Mutating a minibinder against a fungal thioredoxin

The target is a thioredoxin from Basidiomycota: MATAQGNDDAEHPVKLYVYDLSRGMARSMSMSLTGRQIDGIWHTSIVAYDREYFFGQGISITYPGASHHGAPIETFDLGSTSIDRETFEGALLPDLRDRFRPQDYNLLSWNCNNFTQEVAQILTGADIPAHIRSLPQDFLSTPFDRLHVQSARC

The starting binder has 73 residues: SVDIGKLTLRVFEEVERELRITSKEDVEEGKREVRRRVEKELEKVEDPEERERLKAAAGFLILMIFLHRYNIQ

Predicted complex (target, then binder):
């Protein structure tokens, strides 16, 4: 005789919303000014449970698309999770809030996209797109010398 | 050659530690201070054409860094 089960079988879709904070300026200006093409300054958020979660001044929760970032320029399907909202917000978010505090923000190593990568891994096991994860390296000098800033010769 | 990305990021981190940036006015002051310090470091660049190109790159990088750091609020 099967025993009663809770809501273990519920699946919740998980999406990534992508915003370009430069509103196209990086795409239009980056090559001429820095010698490399940067297609955007990416901010991302996790959308699940009819909520949007992101890191900046700590972790914020809004309704999807309702933040001051405007409309997302892209969305990605990250899969689904059997973790319900109550468990995510009640058991998992407190640990995330302790590790994603306003003072912990670091443009290169601990930014909004590190938060969405961690949440994507926790909820679905997926990575966020690689071009978003690598933005600081693409934007700043890299160990592979991709940025050419040398002057004209005398 | 000067690695303008590393220089700009280092100066940004120094300014962020020294200034408590919490308002839009603080962000503008922060941008000005990063620019000032980067340009001071670039005085060491002997070639004037290279120096001016590095200043332009720094200006763009400062804008992008501050958009990434603070425009997500």
């Amino acid at each position: 005789m099967a025993t009663a089960q809770g809501n273990d079988d519920a699946e919740h879709p998980v999406k990534l919303y992508v915003y370009d904070l430069s509103r196209g300026m990086a795409r239009s200006m980056s090559m001429s000014l820095t010698g490399r093409q940067i297609d955007g300054i990416w901010h991302t958020s996790i959308v699940a449970y009819d909520r949007e979660y992101f890191f900046g001044q700590g972790i914020s929760i809004t309704y999807p698309g309702a933040s001051h970032h405007g409309a997302p320029i892209e969305t990605f399907d990250l899969g689904s999770t059997s973790i319900d909202r109550e468990t995510f917000e009640g058991a998992l978010l407190p640990d995330l809030r302790d590790r994603f505090r306003p003072q912990d923000y670091n443009l290169l190593s601990w930014n909004c996209n590190n938060f969405t990568q961690e949440v994507a891994q926790i909820l679905t096991g997926a990575d966020i797109p690689a071009h978003i994860r690598s933005l600081p390296q693409d934007f700043l000098s890299t160990p592979f010398d991709r940025l050419h800033v040398q002057s004209a010769r005398c | 050659s000067v690695d303008i990305g590393k220089l700009t990021l280092r100066v940004f981190e120094e300014v962020e530690r020294e200034l408590r940036i919490t308002s839009k006015e603080d962000v503008e002051e922060g941008k000005r201070e990063v620019r000032r310090r980067v340009e001071k470091e670039l005085e060491k660049v002997e070639d004037p054409e290279e120096r001016e190109r590095l200043k332009a790159a720094a200006g763009f990088l400062i804008l992008m860094i501050f958009l990434h750091r603070y425009n997500i609020q």

The binder's third helix lies across a largely hydrophobic site, formed by target helix residues such as M25, A26, L33 and F139 together with I41 and L107 in loops. Its C-terminal tail reaches a more polar patch around target H68 and H69. Every structure and outcome here comes from a prediction model, and none from an experiment. Mutations are always in the binder, and the starting design is the first running best.

1. E50D+R53K+L67E is predicted to weaken binding greatly. The model cannot place this mutant reliably. The first two swaps are conservative and alter helix 3 residues with no steady contacts, so suspicion falls on putting a charge where L67 met target L21 and S22.

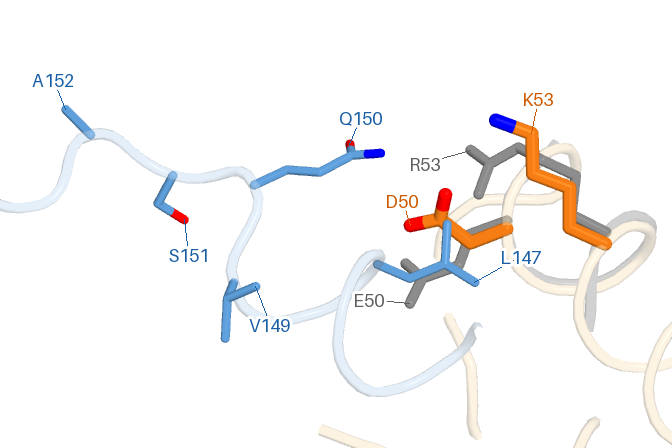
Binder R53K and E50D with target L147, V149 and Q150; old side chains are gray, new ones orange and target residues blue. These views use one predicted model apiece and draw its polar contacts as dashes; the description keeps to bonds found in a majority of the models.

2. E50H+A56V+A57M ranks lower. Along helix 3, H50 reaches target H148 and M57 meets target F144, while V56 only grazes target L33, as alanine did. Binder F60 loses target M29, but the contacts offer no clear explanation.

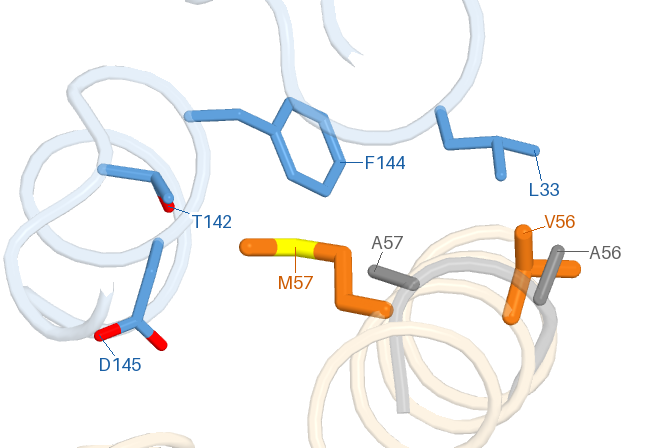
A57M and A56V beside target L33, T142 and F144.

3. D3H+E50A+F60Y is far less likely to bind, by the model, and has no dependable pose. D3 had hydrogen-bonded to target S141, and F60 lay against target A26, M29, S30, L33 and T34. A hydroxyl may be hard to bury there, though losing the aspartate could also matter.

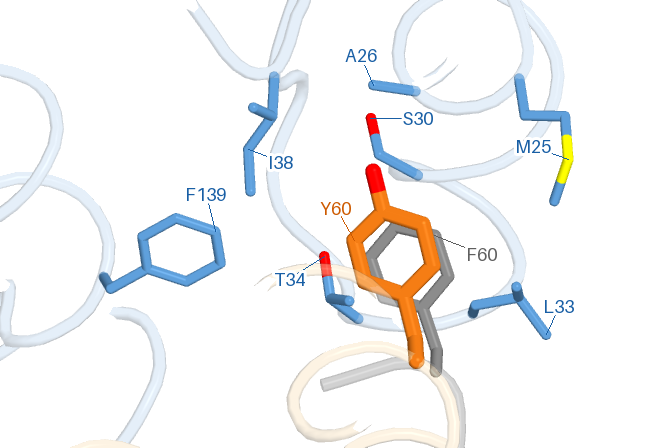
F60Y among target A26, S30, L33 and T34.

4. With V2L+F60W+I72V, predicted affinity falls. W60 extends to target I38, I41 and F139, while L2 stays peripheral. In the tail, V72 keeps a backbone hydrogen bond but loses isoleucine's contacts with target L21, H43, G56, Y105 and C112, which may outweigh anything the larger ring adds.

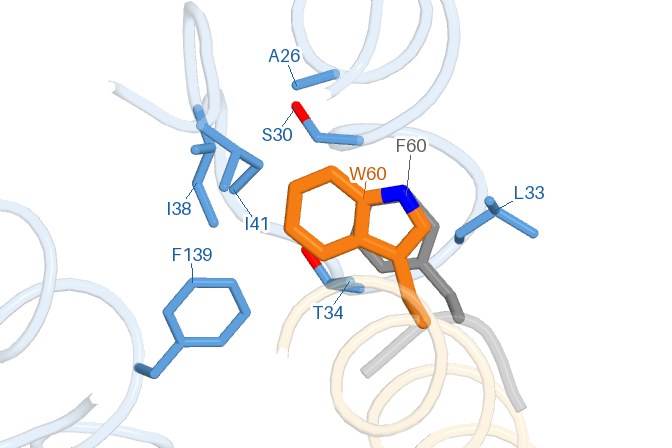
F60W with target L33, I38, I41 and F139.

5. R53M+L67V+Y70E ranks far lower. No convincing complex emerges. R53 and Y70 had little contact to lose, whereas L67 rested on target L21 and S22. Beta-branched valine is a poorer helix former, one possible cause among these helix 3 changes.

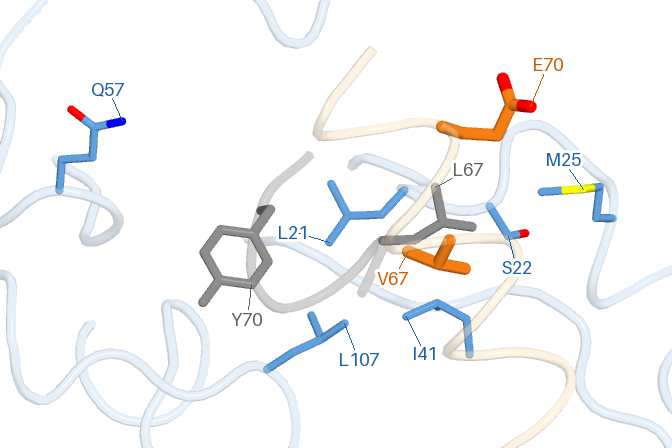
L67V and Y70E near target L21, S22 and Q57.

6. N71Q is predicted to strengthen binding. This tail residue keeps its backbone hydrogen bond to target H68 and adds hydrogen bonds to target H69 and the backbone of target F55. One extra methylene apparently brings the amide within reach of both. Binder L9 also picks up target L108, and this mutant becomes the running best.

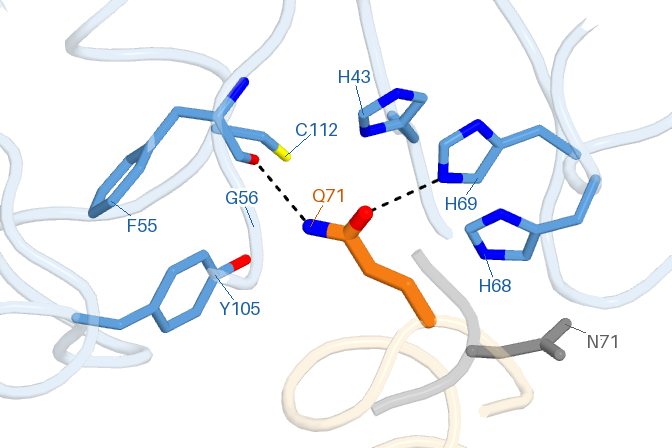
N71Q beside target F55, H68 and H69.

7. S1Q leaves predicted affinity about the same. Neither side chain holds a steady contact from the binder's N-terminus, and L9 slips off target L108 at no evident cost. The running best keeps serine.

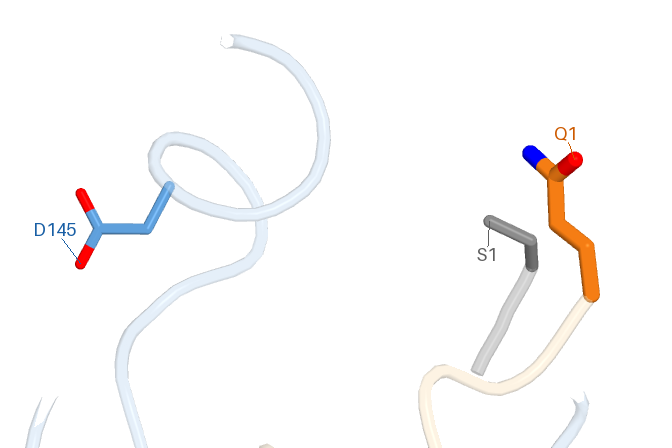
S1Q near target D145.

8. V2I+L63F+H68F is more likely to bind, by the model. On helix 3, F68 gives up histidine's side-chain hydrogen bond to target Y105 but keeps the backbone one. It retains target I41, L107 and N111 and adds C112, L135, P136 and F139, a mostly nonpolar pocket that should suit a phenyl ring. F63 adds target S22 to its contact with M25, while I2 stays marginal. All three mutations carry forward.

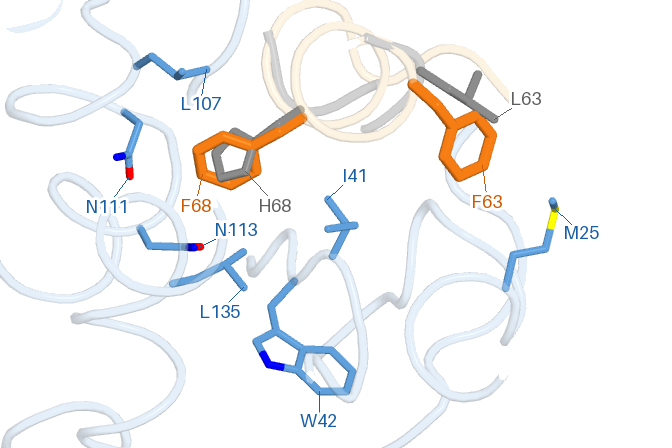
H68F and L63F with target M25, I41, L107 and L135.

9. F68H ranks lower. The restored histidine hydrogen-bonds to target Y105 and the backbone of W42, but loses target C112, L135, P136 and F139. This single reversal isolates position 68, and suggests that filling the pocket is worth more than those polar bonds.

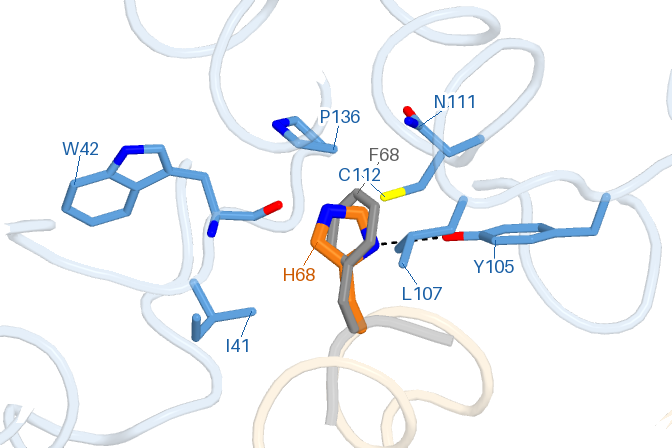
F68H among target I41, W42, Y105 and P136.

10. For S1Q+G5P+M64Y, predicted affinity drops sharply. The model settles on no trustworthy pose. G5, early in helix 1, only brushed target L140, while M64 sat against target I41 and F139. Proline stiffens the backbone and tyrosine needs more room than methionine, so either might be hard to accommodate in this design.

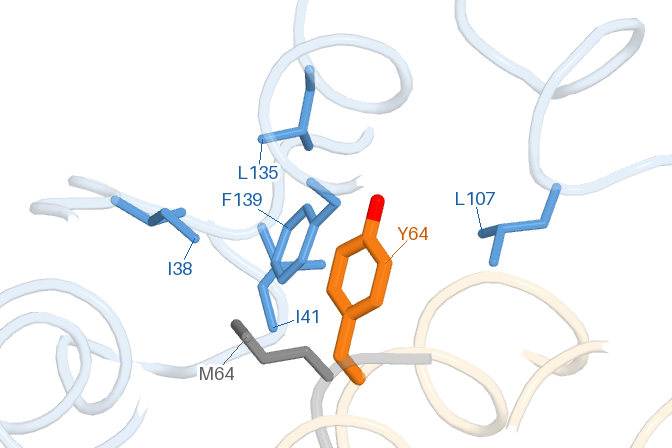
M64Y beside target I38, I41 and F139.

11. I4F+F68E+Q71D ranks much lower. The binder shifts, with F4 now against target F144 and L147. E68 hydrogen-bonds to the backbone of target L135 but loses much of the pocket, and the shorter D71 keeps only a backbone bond, to target H69. Burying a carboxylate and losing glutamine's reach are both plausible costs.

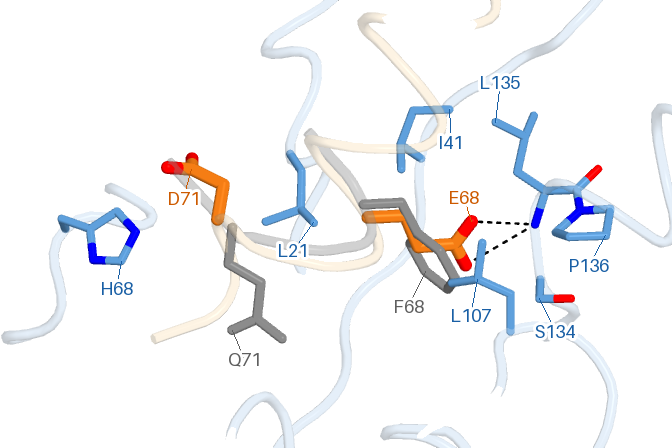
F68E and Q71D with target I41, H68, L107 and L135.

12. L9R+I65Y+Q71Y is predicted to weaken binding severely, leaving the pose uncertain. Binder L9 and I65 both touched target L140, with I65 also meeting L107 and F139. A charge and a bulky ring may disrupt that hydrophobic cluster, and Q71's amide is gone too.

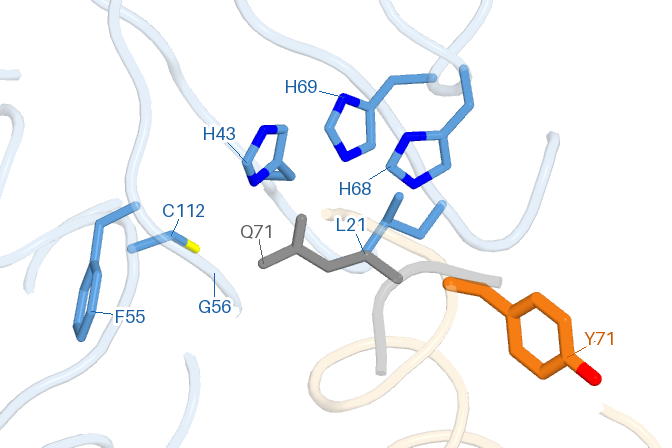
Q71Y overlaid on the running best's pose, near target F55, H68 and H69.

13. F60Y+L61G+M64I is much less likely to bind, by the model. The binder docks differently: Y60 leaves the target L33 patch for S22 and R23, and I64 keeps target I41 but trades F139 for the region around M25. Glycine removes L61's contact with target F139 and may also loosen helix 3.

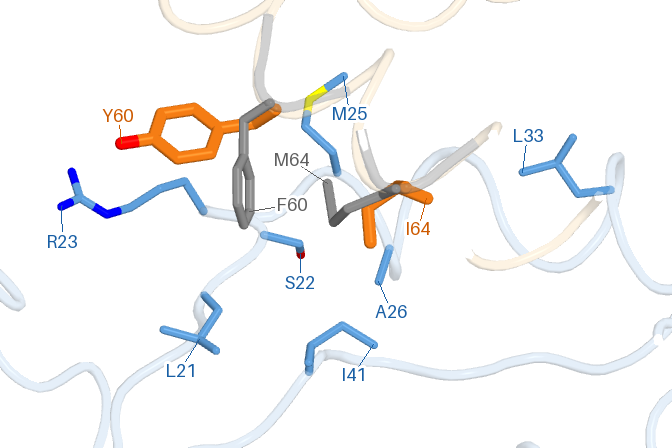
F60Y and M64I near target S22, R23 and M25, with the earlier binder overlaid on the mutant's pose.

14. M64A+F68D+Q71S brings a steep fall in predicted affinity. There is no reliable pose to inspect. The mutant shrinks the side chain against target I41 and F139, swaps the pocket's phenyl ring for a charge and shortens the tail's hydrogen-bonding residue. Any of these could be responsible.

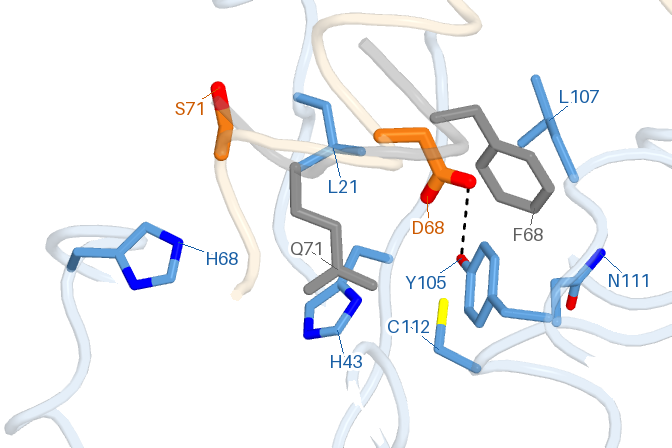
F68D and Q71S with target H68, Y105, L107 and C112.

15. L9F+L67F+Q73F ranks far below the running best, and its placement is unresolved. Rings replace the leucines against target L140 and L21, and the terminal glutamine that hydrogen-bonded to L21's backbone. These spots may lack room for aromatics.

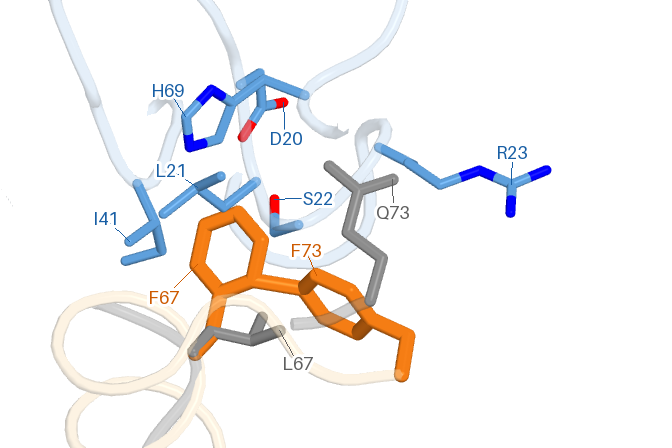
L67F and Q73F overlaid on the running best's pose, beside target L21, S22 and R23.

16. R53V+F60N+R69E is predicted to bind far more weakly. The model finds no secure docking. The arginines had leaned on target F144 and Y105, and small, polar asparagine seems a poor substitute for F60 against target A26 and L33, but the effects cannot be separated.

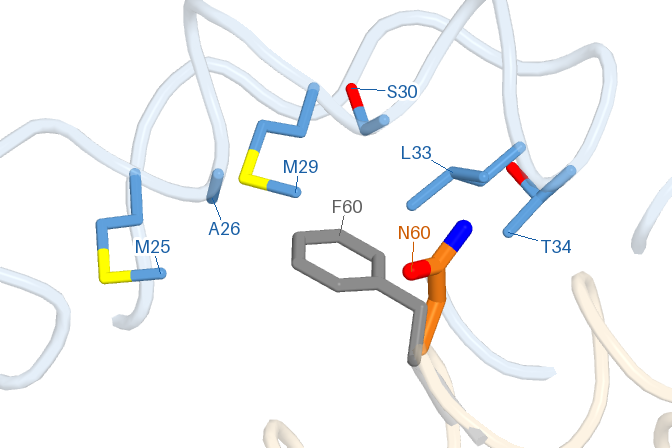
F60N overlaid on the running best's pose, among target A26, M29 and L33.

17. With I2Y+D3E+R53L, predicted affinity falls a long way. None of the new residues holds a steady contact. R53's contact with target F144 disappears, though binder L54 takes it up, and F63 loses target S22. These modest changes do not account for so large a drop.

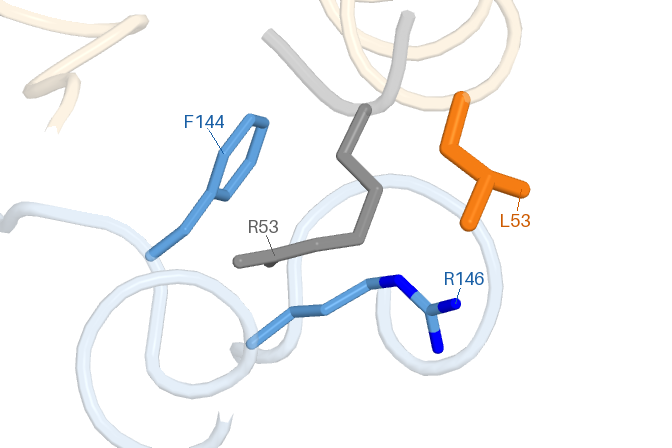
R53L near target F144 and R146.

18. G5P+M64Y+L67A ranks higher. P5 settles against target L140 and F144, and Y64 adds target I38 and L140 to methionine's I41 and F139. A67 only skims target L21 and I41. G5P and M64Y also appeared in mutant 10, there with S1Q, which had been neutral alone. That suggests trimming L67, about one helical turn from position 64, lets the pair fit, although L67A is never tested by itself. All three are kept.

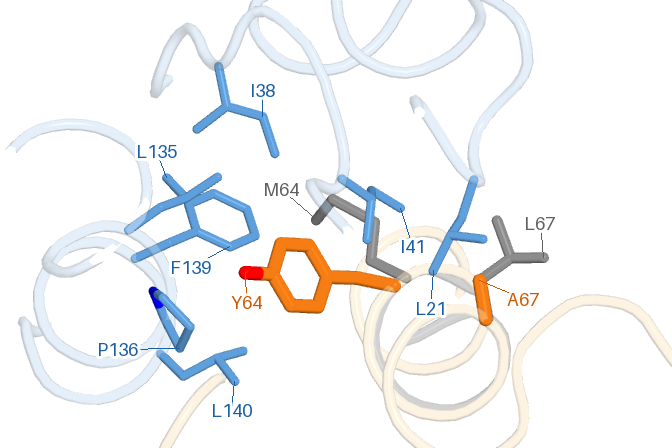
M64Y and L67A with target L21, I38, I41, F139 and L140.

The best design overall carries V2I+G5P+L63F+M64Y+L67A+H68F+N71Q. It ranks far above the start, with a confidently predicted interface: SIDIPKLTLRVFEEVERELRITSKEDVEEGKREVRRRVEKELEKVEDPEERERLKAAAGFLIFYIFAFRYQIQ

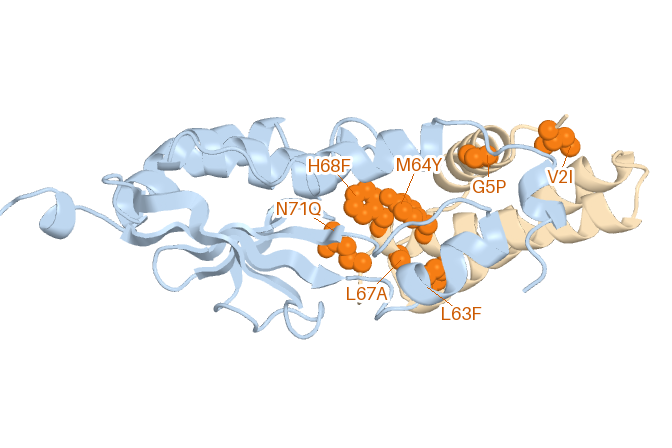
The final complex, with the target pale blue, the binder pale orange and side chains that differ from the start as orange spheres.

For this target, the predictions favor a helix with a broad aromatic face. Binder F60 covers target A26, L33 and I38, F63 meets target M25, Y64 spans target I38, I41, F139 and L140, and F68 fills the pocket by target L107, C112 and P136. Hydrophobic L61 and I65, with P5 and L9 from helix 1, cover the target's F139, L140 and F144. In the tail, position 71 favors an amide long enough to reach target H69 and the F55 backbone.

Single mutations support F68 and Q71, while the other preferences rest on combinations. The predictions argue against charges at 67 or 68, shorter side chains at 71 and replacing F60, since every mutant with one of these ranks lower. They also caution against adding bulk everywhere: Y64 and P5 are favored here only alongside a small alanine at 67.